Substitutions in a Minibinder Against L-Threonylcarbamoyladenylate Synthase

The target was L-threonylcarbamoyladenylate synthase from the Nitrospinae/Tectomicrobia group.

Target sequence: MGPARSPEIARVAETLPVSPDAPGDAVIGRAAASLRGGGVVALPTDTLYGLCARAEDAGALEKLYAIKGRRPGKGAPVLIGHLDQLLILTQPLNEELWERFYLLWPGPLTLILPARENLSPLLAEKGGVAVRFPDQPLCQTLARTAGPFAATSANPPGEPPLADAASIAARFGGEIDLILDGGPPAGAPPSTVVDARAGAPLLLREGAVPFDKVLEIWGDA

Starting binder sequence: EEREYEEIQRKKREFFEDFFAPLRRRRRAASSSSSSSSSGSASAAAAAAAGGDGNRPMTEEETRDFVERVKEFEEKNREQIQAASAARRRR

Modelled complex:
Amino acid sequence: MGPARSPEIARVAETLPVSPDAPGDAVIGRAAASLRGGGVVALPTDTLYGLCARAEDAGALEKLYAIKGRRPGKGAPVLIGHLDQLLILTQPLNEELWERFYLLWPGPLTLILPARENLSPLLAEKGGVAVRFPDQPLCQTLARTAGPFAATSANPPGEPPLADAASIAARFGGEIDLILDGGPPAGAPPSTVVDARAGAPLLLREGAVPFDKVLEIWGDA
Amino acid sequence: EEREYEEIQRKKREFFEDFFAPLRRRRRAASSSSSSSSSGSASAAAAAAAGGDGNRPMTEEETRDFVERVKEFEEKNREQIQAASAARRRR
């Protein structure tokens, strides 16, 4: 068994420029094709760059988590491009939850919702799936085109997130399939995370959406 | 700009009331027998008193219908929604 040499022919992910607020059809088509083909794509989200894989593609999710070093069952949030994509991800929901979603989304809010029973266990943790509907055209259009996708921070475990396409290419370019370079990240605070599975919302992390606003929408001022 | 956001939020609440009020009335009519009487307008207080059907899971069909009507609402209000969203994305 010969020693492995790192071959110079190892693939390095292509980097494509994108305008996150006005993505062109060609770059959306390329990114969507990569996601549908089981690829992992780095792209700017509404907060930071993320490493992304289609939520409905268990093989792509395994690849994503292997790159990140995560154990199975620690779910990344799933980004959607419209509320109809909740039908892919969640159990049936109460009408009051639909009003609450529509008043709070799109926006920097992650909701833990009851996971659909056939959803990959890599996304579902204790029966819940984390979902975000970002107010950002790139993520919305890509999710509409390729289906909802999981997004993890673009960092090695225990390190700060990488903040530009060049750094991501240097660290992950040999392991992922495509990088969308949207320039500096939006720099927004992290999303607020709320578990919405019970009657009262449970705050897990306060971020860009104040919890008082969530309580106002739930009617528990 | 913030007024555009608040106006869209108000329209969303009206859309929500318009969508769910008929569904709640059908559910109540199915459970109360004989009443083709037409002079009632009443129902907000009765819905509150009944504890609200809003806590029931929607069926998949009801959910798909809701989402399609959300798409129609968004199309009718596209310019206002885009303006409010663009204003909020600017720093």

All structures and binding effects described here were computed, not measured.

The predicted interaction between the target and the K12Q/F16I/D53K/M58N mutant suffered severely. In the starting binder, K12 and F16 of helix 1 had lain against target Y102, L103 and E99, loop residue M58 against target E95 and W98, and D53 at the fringe. The mutant could not be placed reliably, so no single substitution could be blamed.

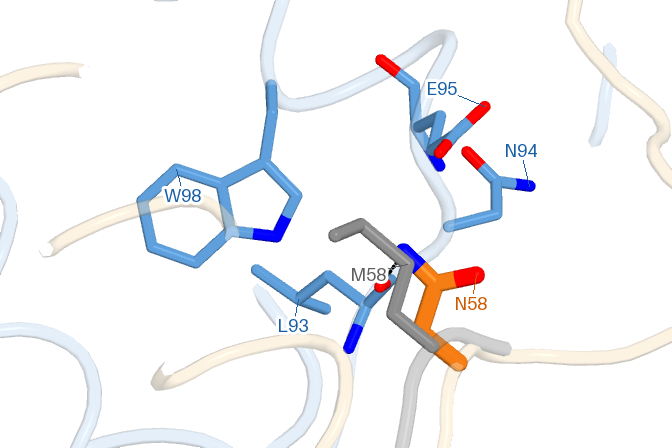
Binder substitution M58N beside target L93, N94, E95 and W98, with the old side chain gray, the new one orange and the target blue. In every panel, a dashed line is a polar contact in that particular model; the description keeps to bonds found in a majority of the models.

The M58R/K71L mutant was predicted to bind less tightly than the running best, still the starting design. Binder R58 retained methionine's contacts, including the backbone hydrogen bond with target L93. In helix 3, L71 still touched target H82 but could not form lysine's salt bridge with target D84, a plausible cost.

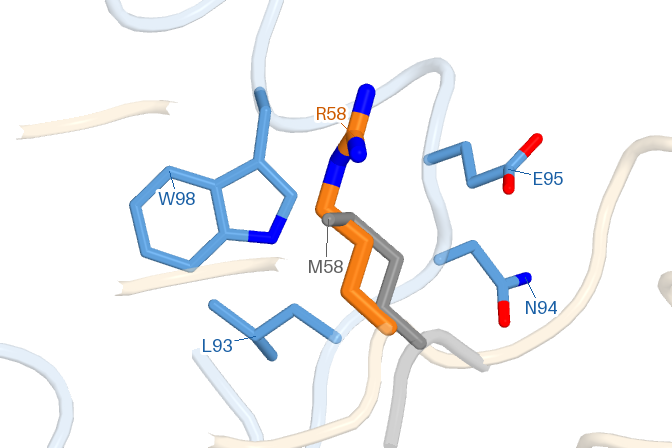
Binder substitution M58R beside target L93, N94, E95 and W98.

Next to the running best, R56S/K71M was expected to bind far worse. Binder loop position 56 only grazed the target with either side chain. Methionine at 71, like leucine, gave up the salt bridge to target D84, suggesting that this carboxylate needed a polar partner. The binder also shifted on the target, complicating the interpretation.

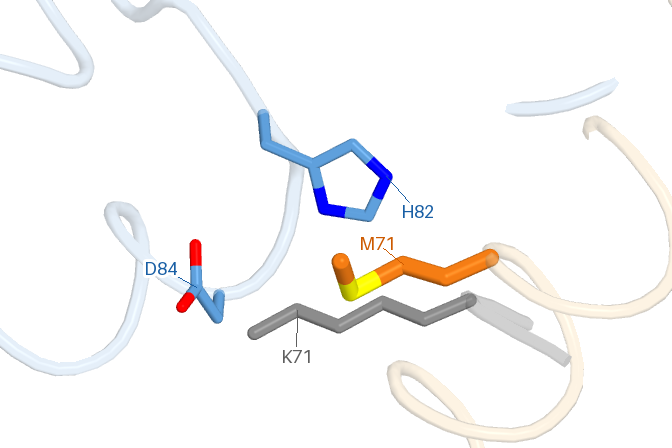
Binder substitution K71M beside target H82 and D84.

With A29S/V70F, predicted binding got worse. Binder position 29, in helix 1, made no lasting contact, and position 70, in helix 3, rested on target Y102 before and after. The ring may have been too bulky, but the contacts did not explain the decline.

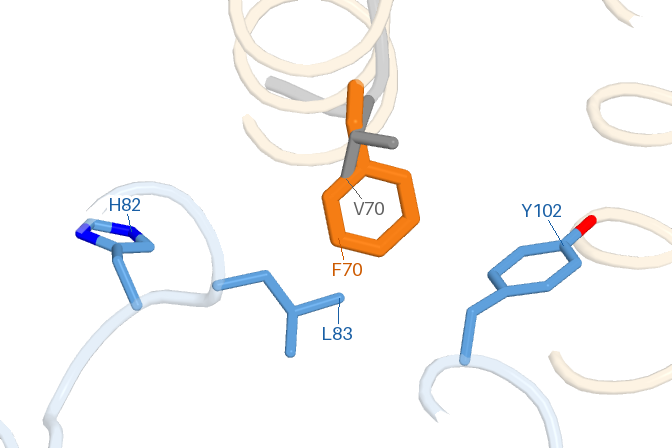
Binder substitution V70F beside target H82, L83 and Y102.

Computation placed N55K/T63S above the running best. In the binder's loop, N55 had hydrogen-bonded through its backbone to target N94, whereas K55 lay along target E96 and formed a salt bridge with it. That charge pairing probably outweighed the reduced contact of S63, in helix 3, with target L87 and W98. Both substitutions were carried forward.

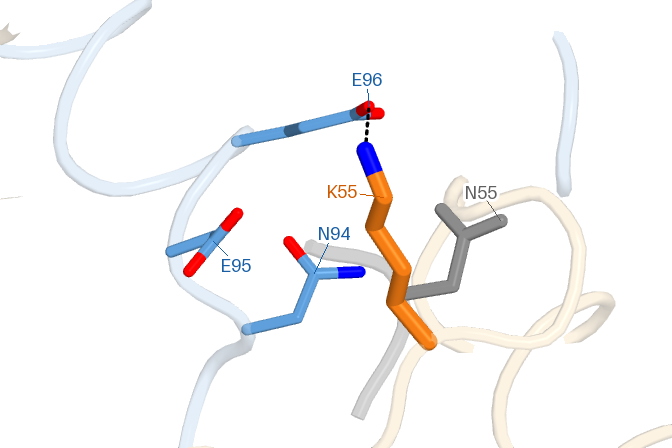
Binder substitution N55K beside target N94, E95 and E96.

Applied to the running best, F20Y/K55E was predicted to disfavor binding. Binder E55 lost the salt bridge and set a negative charge near target E96, where repulsion was likely. In helix 1, Y20 kept phenylalanine's contact with target E95 but not with E99, which may also have mattered.

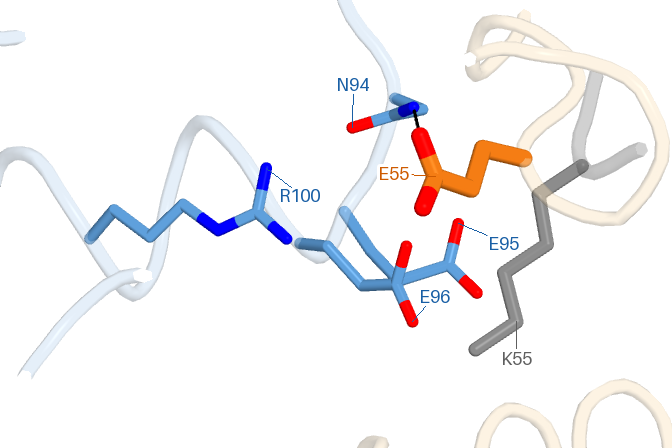
Binder substitution K55E beside target N94, E95, E96 and R100.

The modelled interaction with the F20A/M58R mutant suffered greatly. Alanine was too short to reach target E95 and E99 as F20 had, and binder R24 lost its salt bridge to target E95. R58 kept most of methionine's contacts, so the missing ring seemed the likelier cause, although neither substitution was tested alone.

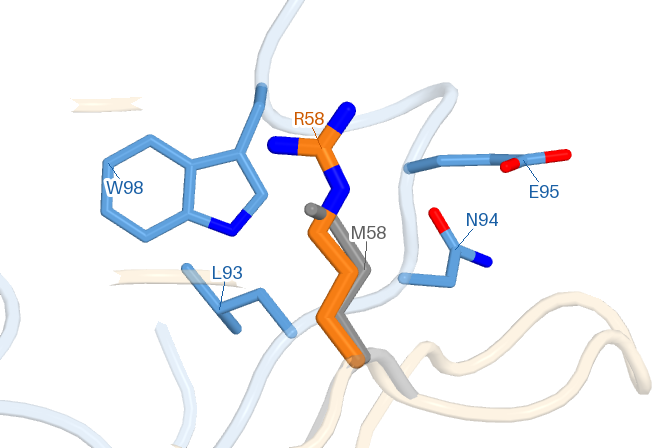
Binder substitution M58R beside target L93, N94, E95 and W98.

The A48L/R89K mutant was predicted to bind about as tightly as the running best and was not retained. Binder position 48, in helix 2, merely brushed the target either way. In helix 3, K89 kept arginine's salt bridge to target D21 but lost the one to D135 and the contact with P137, apparently at little cost.

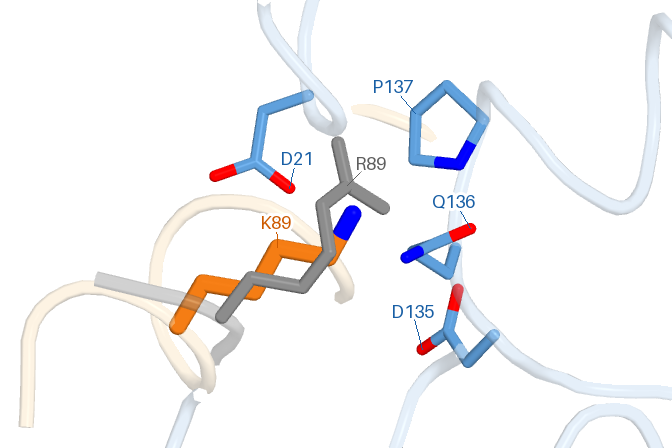
Binder substitution R89K beside target D21, D135, Q136 and P137.

Compared with the running best, K12Q/F16L was expected to bind worse. Binder Q12 lost lysine's hydrogen bond to the backbone of target Y102 and its contact with L103, while L16 no longer reached target E99. Hydrogen bonds from binder Q9 and E74 also disappeared, suggesting that the smaller side chains loosened the whole patch.

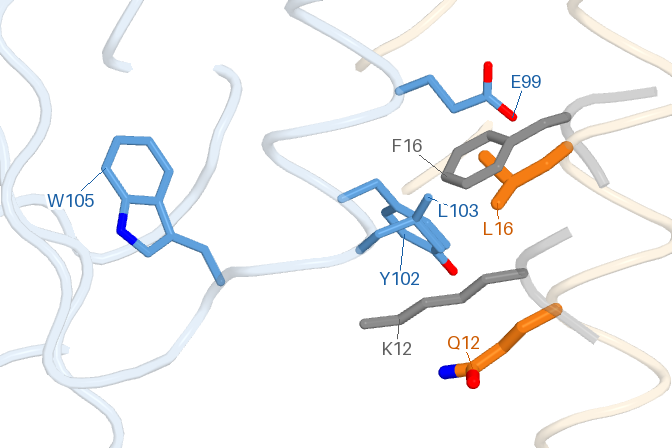
Binder substitutions F16L and K12Q beside target E99, Y102, L103 and W105.

For Q9T/L23V, both in helix 1, computed binding declined. Binder Q9 had hydrogen-bonded to the backbone of target L103, which the shorter threonine scarcely reached. L23 had only skimmed target E95 and V23 made no stable contact, so the lost hydrogen bond was the more probable cause.

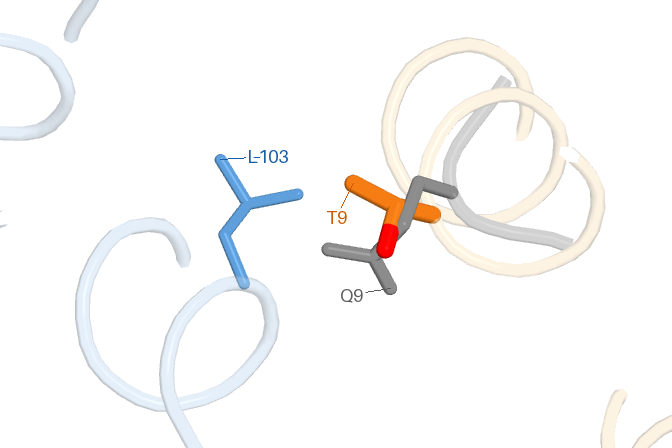
Binder substitution Q9T beside target L103.

The prediction put E74Y/S85A, both in helix 3, far below the running best. Binder E74 had hydrogen-bonded to target H82 and Y102, but tyrosine lay against target P106 and F133 instead. A85 touched target D135, which serine had only grazed. The new packing apparently could not replace the glutamate's polar bonds.

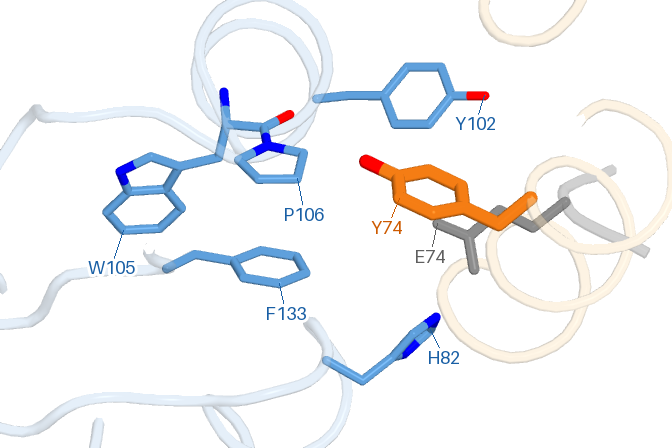
Binder substitution E74Y beside target H82, Y102, W105, P106 and F133.

Introducing G54P/M58F/V67F/K71Y favored binding in the model. In the binder's loop, P54 settled against target E95 and E96 with backbone hydrogen bonding, where glycine had lacked lasting contact in the running best, and F58 preserved methionine's contacts. In helix 3, F67 extended valine's reach from target D84 and W98 to H82, L83 and L87. Y71 replaced the salt bridge to target D84 with a hydrogen bond, which leucine and methionine could not offer. Broader packing with a polar partner for D84 plausibly explained the gain, though no substitution was isolated. All four were carried forward.

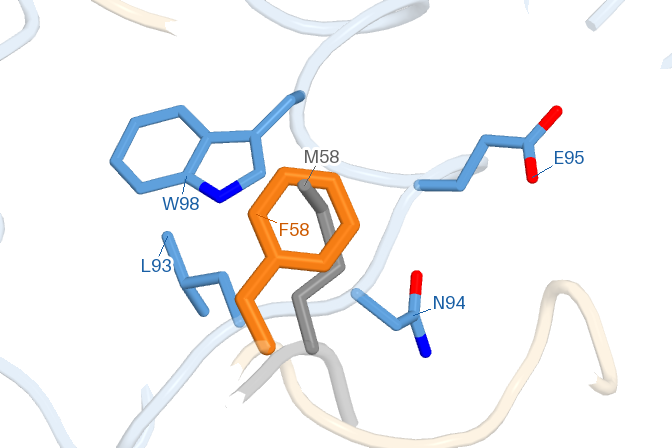
Binder substitution M58F beside target L93, N94, E95 and W98.

The predicted interaction with the P22K/Q80L mutant benefited. Neither binder position held the target before or after, and the small contact changes elsewhere gave no clear explanation. Removing a proline may have steadied helix 1, and leucine may have suited helix 3. This mutant became the running best.

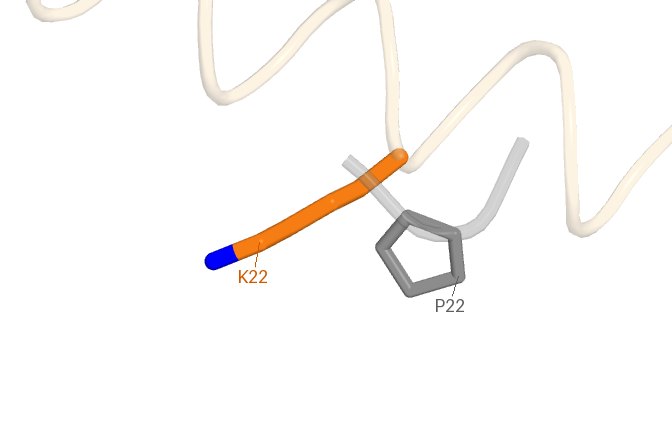
Binder substitution P22K, with the old binder overlaid on the new pose and no target residue near enough to draw.

The R25K/V70L mutant was computed to bind about as tightly as the running best and was set aside. Binder position 25, in helix 1, stayed clear of the target. L70 rested on target Y102, which valine now only brushed, but the added contact brought no evident gain.

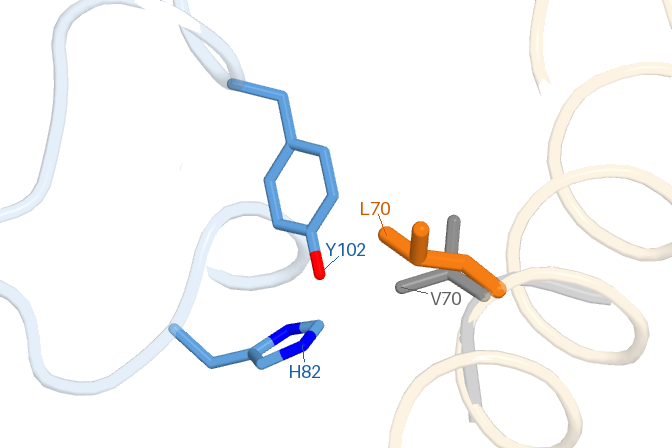
Binder substitution V70L beside target H82 and Y102.

Relative to the running best, F16K/P54L/V70E/Y71G was predicted to bind far worse. It removed the binder rings that had met target W98, E99 and Y102 (F16) and target H82 and D84 (Y71), replaced the loop proline, and put a charge near target Y102. No dependable complex emerged, leaving the individual effects unknown.

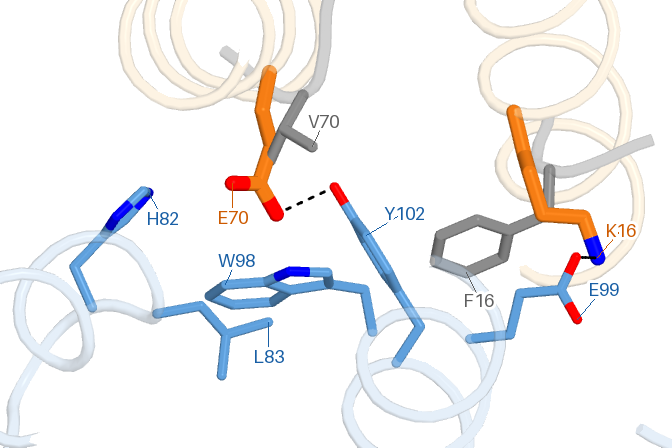
Binder substitutions F16K and V70E beside target H82, L83, W98, E99 and Y102.

The best design overall carried P22K/G54P/N55K/M58F/T63S/V67F/K71Y/Q80L. It had a confidently modelled interface and was predicted to bind far better than the starting design.

Best binder sequence: EEREYEEIQRKKREFFEDFFAKLRRRRRAASSSSSSSSSGSASAAAAAAAGGDPKRPFTEEESRDFFERVYEFEEKNRELIQAASAARRRR

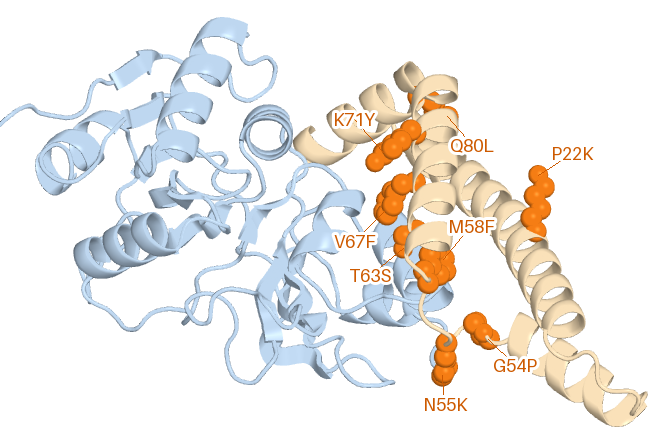
The whole final complex, with the target pale blue, the binder pale orange and side chains that differ from the start as orange spheres.

The predictions favored a binder that covered target L87, W98, Y102 and the neighboring glutamates with large hydrophobic side chains, here phenylalanines at binder positions 16, 20, 58 and 67. Around these they favored well-matched polar groups: binder Q9 and K12 to reach the target backbone at L103 and Y102, E74 for target H82 and Y102, and a hydrogen-bond donor such as tyrosine or lysine at 71 for target D84. In the loop, the best design used P54 beside target E95 and a positive charge at 55 for target E96. Arginine or lysine served at binder position 89, and valine or leucine at 70.

Because substitutions always came in groups, these preferences remained inferences. The predictions argued against shrinking binder residues 9, 12, 16 or 20, placing an acid at 55 or arginine at 58, leaving target D84 without a polar partner, and introducing an aromatic ring at binder position 70 or 74.